The target is a NIPSNAP domain-containing protein.

Target sequence: MFYMIEFDQKPGVKRTQVAEAYQRFADHFAKALPQFKLVGLFSRDLYVGHRPQYMALWEFSAYADLDAWEKLWTTDEEGRRLAQELSDLAQDWDAKVMTKLL

Starting binder sequence: SQKKVKKELKKFLKALRKVNPKKARKLKRFAKKNLKKVTKEVLADARAFYHSVMMATMNKKVEKAFRKFLKALKKAIS

Here is the predicted structure of the unmutated complex.
């Protein structure tokens, strides 16, 4: 099962700023939520038409693993700080749970 | 338990509408499509929706309202 997170950078923000902030966020959650593994952060090279500019893909095993992520949002001050750093660089957030068919 | 889901949804919508009207409209559409039968998939989609809200708007009143809504969804799973 996959957790797909989409967003755009804010005006004036550089790709390297987004990548570095997301890496710090992901490094923290690799320790705090080992049930979630970052597959990657992707950005569009040739943007044509539609958002998102960025997509982060996380792999997890079961719906119950989402309970752990949700509880961590309320208790993990460092995770919230790192999320705020991302929120300062980005906009138009969306998130989806995806099933691998093949 | 459907009565409780609707009650907590109204509270969550009210809280979210004050800080993010666009996400509140999305929540209303989500509820229309999904809350007739609350499944594990519906619960997962609600959590994903909330992730996008948290990243856009880190607001404690919205978080509390979501948690009550989530609790109601968990009890309504069939």
């Amino acid at each position: 099962m996959f957790y797909m997170i989409e967003f755009d950078q804010k005006p004036g923000v550089k790709r390297t700023q987004v990548a570095e902030a997301y890496q710090r966020f992901a490094d923290h959650f690799a320790k705090a939520l080992p049930q979630f593994k970052l597959v990657g952060l992707f950005s569009r090279d040739l943007y044509v038409g539609h958002r998102p500019q960025y997509m982060a893909l996380w792999e997890f095993s079961a719906y119950a693993d989402l309970d752990a992520w949700e509880k961590l949002w309320t208790t993990d001050e460092e995770g919230r700080r790192l999320a705020q750093e991302l929120s300062d660089l980005a906009q138009d957030w969306d998130a989806k749970v995806m099933t691998k068919l093949l | 338990s459907q009565k409780k889901v609707k009650k907590e949804l109204k509270k969550f919508l009210k809280a979210l509408r004050k800080v993010n009207p666009k996400k509140a409209r999305k929540l209303k559409r989500f509820a229309k499509k999904n809350l007739k039968k609350v499944t594990k998939e519906v619960l997962a989609d609600a959590r994903a929706f909330y992730h996008s809200v948290m990243m856009a708007t880190m607001n404690k009143k919205v978080e509390k309202a979501f948690r009550k809504f989530l609790k109601a969804l968990k009890k309504a799973i069939s």

Every target–binder structure here is a computed model, and every binding outcome is a prediction drawn from those models rather than a measurement.

## Step 1: A56Y

Binder Ala56, in helix 3, only grazes target Trp93. What does A56Y do?

Prediction: The mutation is expected to hurt, so the starting design remains the parent sequence. The variant has no reliable modeled placement, perhaps because tyrosine needs more room than this site offers.

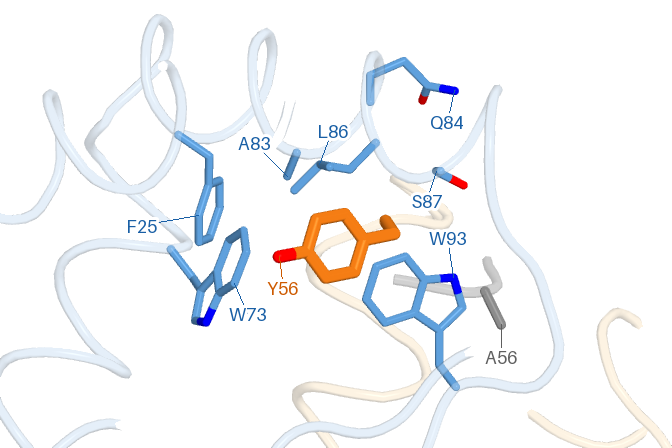
A56Y laid onto the parent's pose, with the old side chain gray, the new one orange, and target residues including Ser87 and Trp93 blue. Each close-up shows one of several predicted models, with close polar atoms joined by dashes; the text counts only contacts that most of the models share.

## Step 2: M54V/M58I

Binder Met54 brushes target Arg80, while Met58, in the following loop, rests against target Arg80, Ala83 and Gln84. How does M54V/M58I fare?

Prediction: The pair is predicted to be harmful and is dropped. Its contacts are uncertain. Shorter, branched side chains may fit less well than flexible methionine, though either mutation could be responsible.

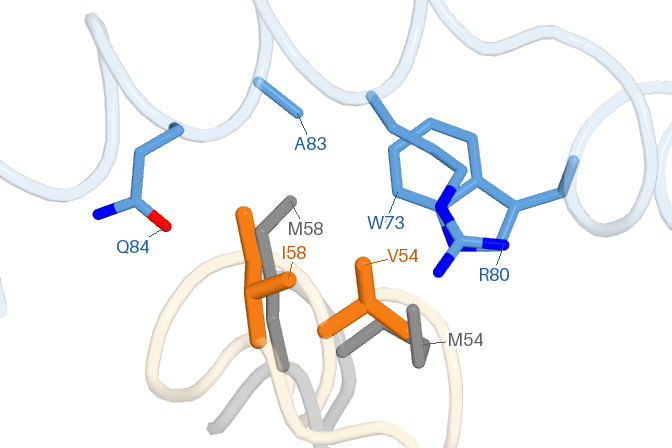
M54V/M58I with target Trp73, Arg80, Ala83 and Gln84.

## Step 3: R47K/E63L

Binder Arg47 touches target Leu66 and forms a salt bridge with Asp67; binder Glu63 touches target Thr74 and pairs with Arg80. What follows from R47K/E63L?

Prediction: The change is predicted to be harmless but brings no gain, so the parent stays. Lys47 keeps the positive charge and the salt bridge. Leu63 has no lasting contact, suggesting that Glu63 is dispensable in this setting.

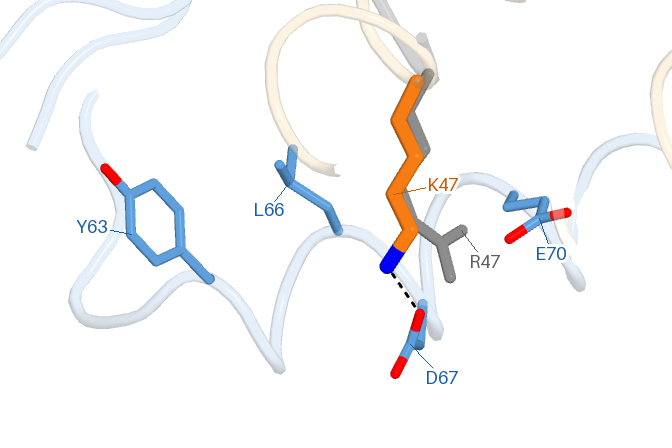
R47K with target Tyr63, Leu66, Asp67 and Glu70.

## Step 4: S52V/M55S

Binder Ser52 lies against target Trp93 and Asp94, and binder Met55 nestles among target Trp73, Ala83, Leu86 and Trp93. What is the effect of S52V/M55S?

Prediction: The predicted effect is strongly negative, and the pair is discarded. No dependable pose emerges. Serine may leave methionine's hydrophobic pocket unfilled, valine may crowd its neighbors, or both.

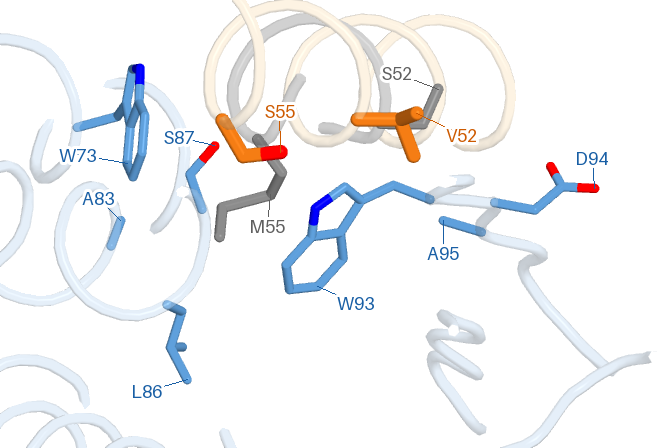
S52V/M55S with target residues including Trp73, Leu86, Trp93 and Asp94.

## Step 5: M54E

Binder Met54, in helix 3, has only a glancing contact with target Arg80. What happens with M54E?

Prediction: Glutamate is predicted to be tolerated, without displacing the parent. Glu54 touches and hydrogen-bonds to target Trp73, while binder Met58 loses contact with target Arg80. The gain and loss may cancel.

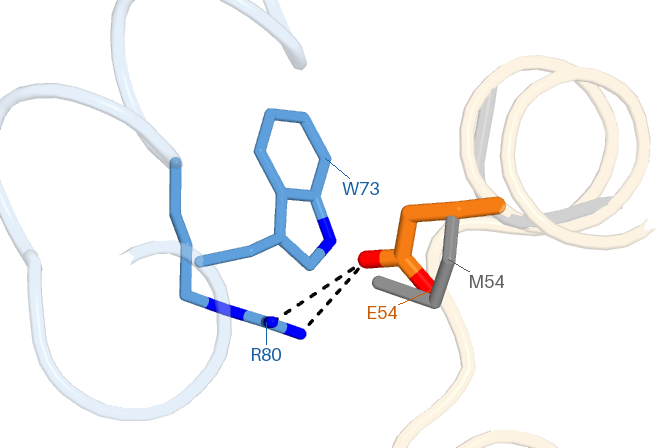
M54E with target Trp73 and Arg80.

## Step 6: Y50L

Binder Tyr50, also in helix 3, makes no consistent contact with the target. Does Y50L matter?

Prediction: Y50L is predicted to be helpful and enters the parent sequence. Leu50 has no regular partner either, but binder Arg47 and Lys74 gain salt bridges to target Glu70, and binder Ala56 settles against target Trp93, while some other contacts lapse. Removing the bulky ring may let neighboring side chains reach Glu70.

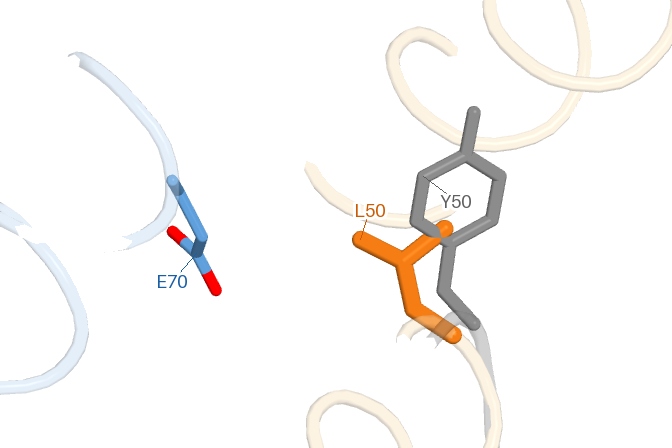
Y50L with target Glu70.

## Step 7: S52R

Binder Ser52 sits against target Trp93 and Asp94. How does S52R turn out?

Prediction: It is predicted to be very damaging and is not kept. Arg52 gains a salt bridge to target Asp94, but binder Lys23 loses its hydrogen bond to the target's Trp93 backbone, and binder Ala48 leaves target Tyr3 and Lys96. Binder Lys60 also approaches the like-charged target Arg80. The long side chain probably shifts the binder out of its close fit.

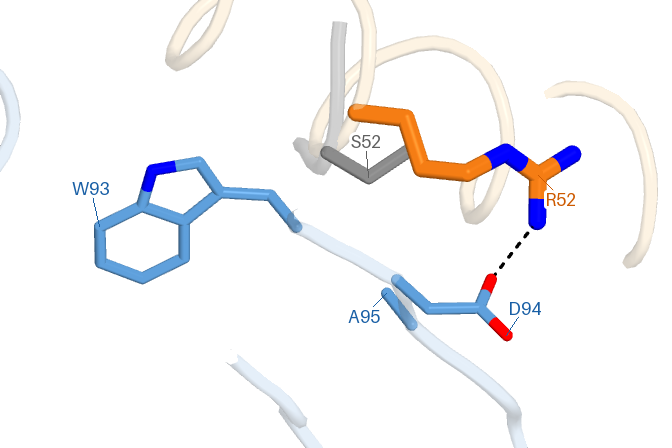
S52R with target Trp93, Asp94 and Ala95.

## Step 8: D45L/M58E

Binder Asp45 skims target Val97, and binder Met58 covers target Arg80, Ala83 and Gln84. What does D45L/M58E bring?

Prediction: The pair is expected to hurt badly, leaving the parent unchanged. The binder cannot be placed with confidence. Glutamate may replace methionine's nonpolar packing poorly, but D45L could also contribute.

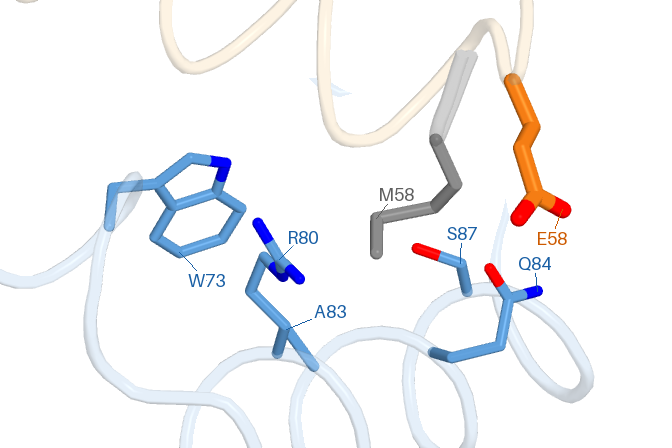
M58E with target residues including Arg80, Ala83 and Gln84.

## Step 9: S52I/M58V

Binder Ser52 meets target Trp93 and Asp94, while binder Met58 meets the target helix around Ala83. What about S52I/M58V?

Prediction: This combination is predicted to be very harmful and is set aside. With no trustworthy pose, the cause is uncertain: isoleucine may be too bulky, or valine too short.

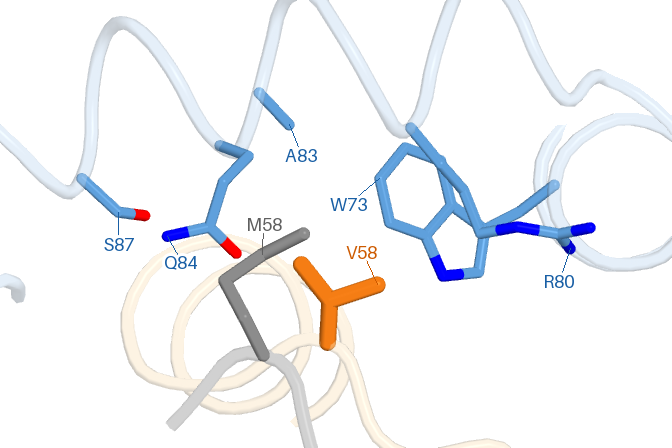
M58V with target residues including Arg80, Ala83 and Gln84.

## Step 10: M54F/K60P

In the current parent, binder Met54 leans on target Trp73, and binder Lys60, at the start of helix 4, just reaches target Arg80. How does M54F/K60P compare?

Prediction: The predicted effect is strongly positive, and both mutations join the parent sequence. Phe54 rests on target Arg80, Pro60 has no stable contact, and binder Leu50 and His51 gain packing against target Trp73. Proline may steady the helix start and remove charge repulsion, or phenylalanine may improve packing; this step cannot separate them.

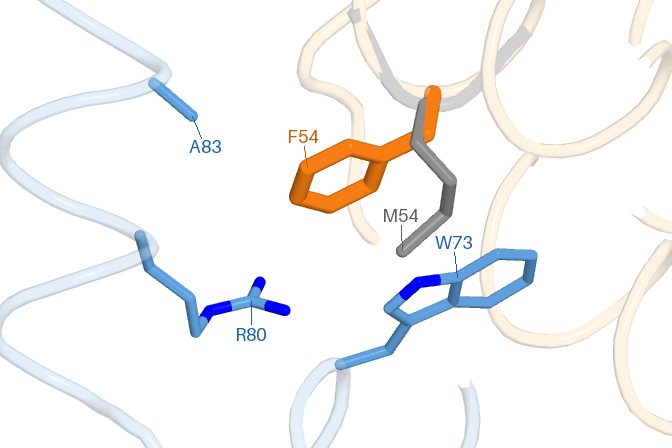
M54F with target Trp73, Arg80 and Ala83.

## Step 11: R47H

Binder Arg47 touches target Leu66 and forms salt bridges with target Asp67 and Glu70. What does R47H do?

Prediction: Histidine is expected to hurt, so arginine stays. His47 touches the same residues and hydrogen-bonds to target Asp67 and Tyr3, but its salt bridges are gone, as is the one from binder Lys74 to target Glu70. A mostly neutral side chain probably suits this acidic patch less well than arginine or lysine.

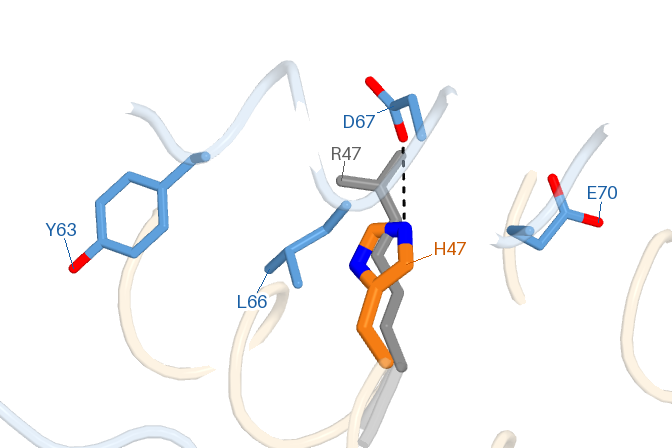
R47H with target Tyr63, Leu66, Asp67 and Glu70.

## Step 12: K26N/R67T

Binder Lys26, in helix 2, pairs with target Asp94, and binder Arg67, in helix 4, touches target Thr74. What comes of K26N/R67T?

Prediction: The pair is predicted to be harmless, with no advantage, and is not adopted. Neither new residue holds a target contact, while binder Met58 regains target Arg80. The lost interactions may contribute little.

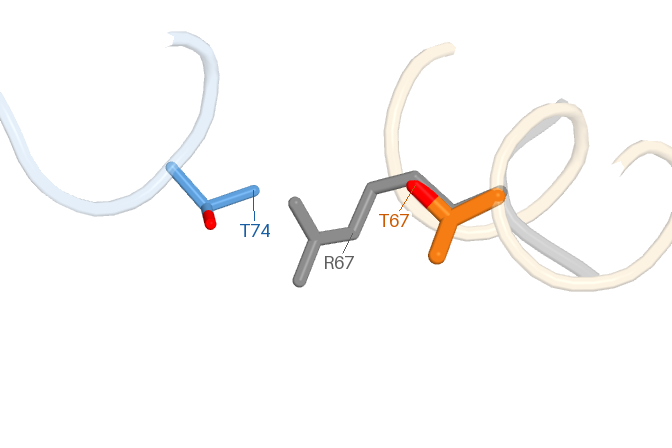
R67T with target Thr74.

## Step 13: E63Q/L70K

In helix 4, binder Glu63 forms a salt bridge with target Arg80, and binder Leu70 lies against target Glu70. How does E63Q/L70K fare?

Prediction: A large negative effect is predicted, and the parent stands. No convincing pose is found. Since losing Glu63 is tolerated in step 3, suspicion falls on losing leucine's packing, although the parent and the replacement differ here.

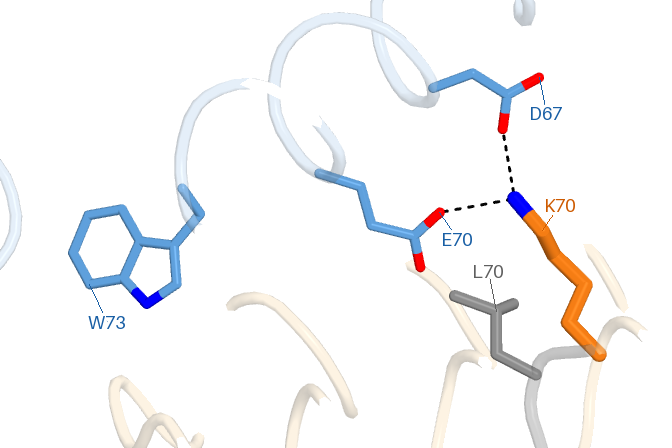
L70K with target Asp67, Glu70 and Trp73.

## Step 14: E41R/S52V

Binder Glu41 lightly touches target Tyr63, and binder Ser52 contacts target Trp93, Asp94 and Ala95. What is expected of E41R/S52V?

Prediction: The mutations are predicted to be highly damaging and are dropped. Arg41 finds no lasting partner. Val52 keeps serine's neighbors, but despite gains elsewhere, binder Lys22 and Lys23 lose their salt bridges to target Asp92 and Asp94, and binder Lys40 leaves target Tyr63. Crowding at position 52 is again plausible, though the charge reversal may contribute.

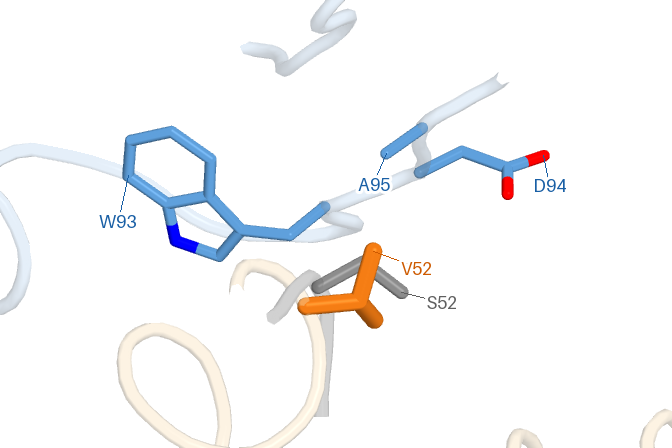
S52V with target Trp93, Asp94 and Ala95.

## Step 15: K26Q/F54M

Binder Lys26 pairs with target Asp94, and binder Phe54 rests on target Arg80. What happens with K26Q/F54M?

Prediction: The pair is predicted to be advantageous and is carried into the parent sequence. Gln26 only brushes target Trp93, Met54 returns to target Trp73, and binder Met58 recovers target Arg80. The methionines may share this surface more comfortably, but the effect of K26Q is not separated.

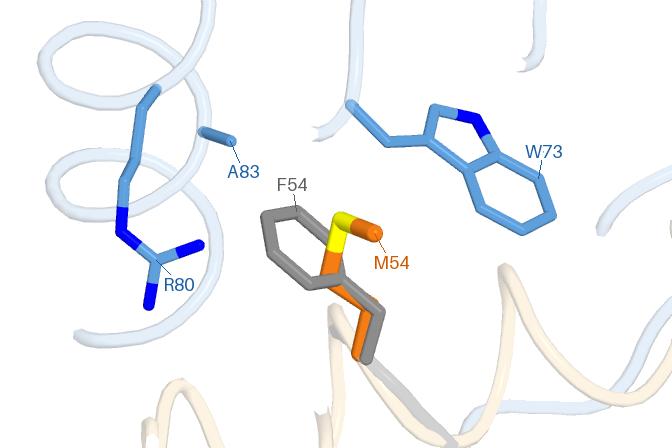
F54M with target Trp73, Arg80 and Ala83.

## Step 16: K22Q/E63H

Binder Lys22 and Glu63 form salt bridges with target Asp92 and Arg80, respectively. What does K22Q/E63H do?

Prediction: It is expected to hurt severely and is not kept. The modeled placement is unreliable. Losing charge pairs on both flanks of the interface together may be too costly.

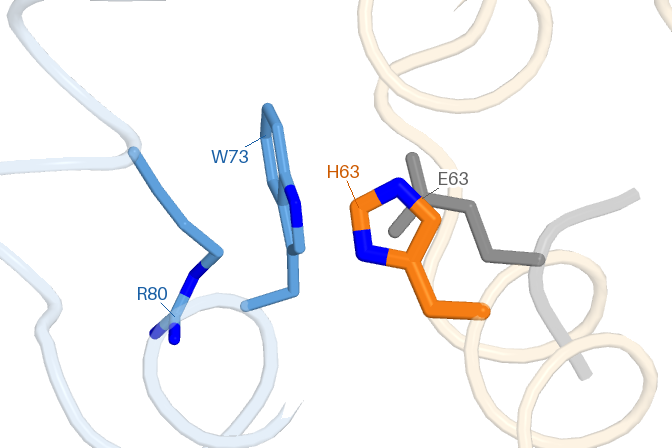
E63H with target Trp73 and Arg80.

## What the target wants

The best design carries K26Q/Y50L/K60P and is predicted to be a large improvement on the start.

Final binder sequence: SQKKVKKELKKFLKALRKVNPKKARQLKRFAKKNLKKVTKEVLADARAFLHSVMMATMNPKVEKAFRKFLKALKKAIS

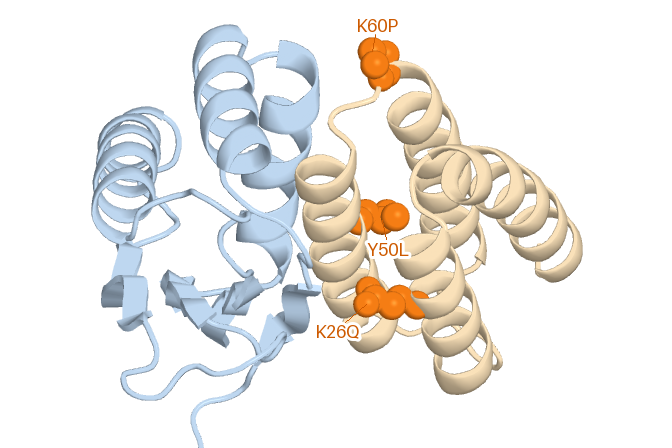
The final complex, with the target pale blue, the binder pale orange, and the side chains changed by K26Q/Y50L/K60P as orange spheres.

The predictions favor a close-fitting, largely hydrophobic face on binder helix 3 and the following loop. Binder Met55 meets target Ala83, Leu86 and Trp93, binder Met58 covers the helix around target Ala83, and binder Leu50 and Met54 meet target Trp73. Position 54 is permissive, also accepting glutamate or phenylalanine. Binder His51, never mutated, sits among target Tyr3, Trp69 and Trp73, and binder position 52 favors small serine.

Around this core, the models favor positive charge: binder Arg47 and Lys74 at the target's Asp67/Glu70 patch, and binder Lys22 and Lys23 at target Asp92 and Asp94. Binder Pro60 may help indirectly, though it is never tested alone.

The predictions argue against enlarging binder Ser52 or Ala56 and against removing the positive charge at position 47. Less certainly, because the evidence comes from paired mutations, they also disfavor replacing binder Met55, Met58 or Leu70, or giving up Lys22 and Glu63 together.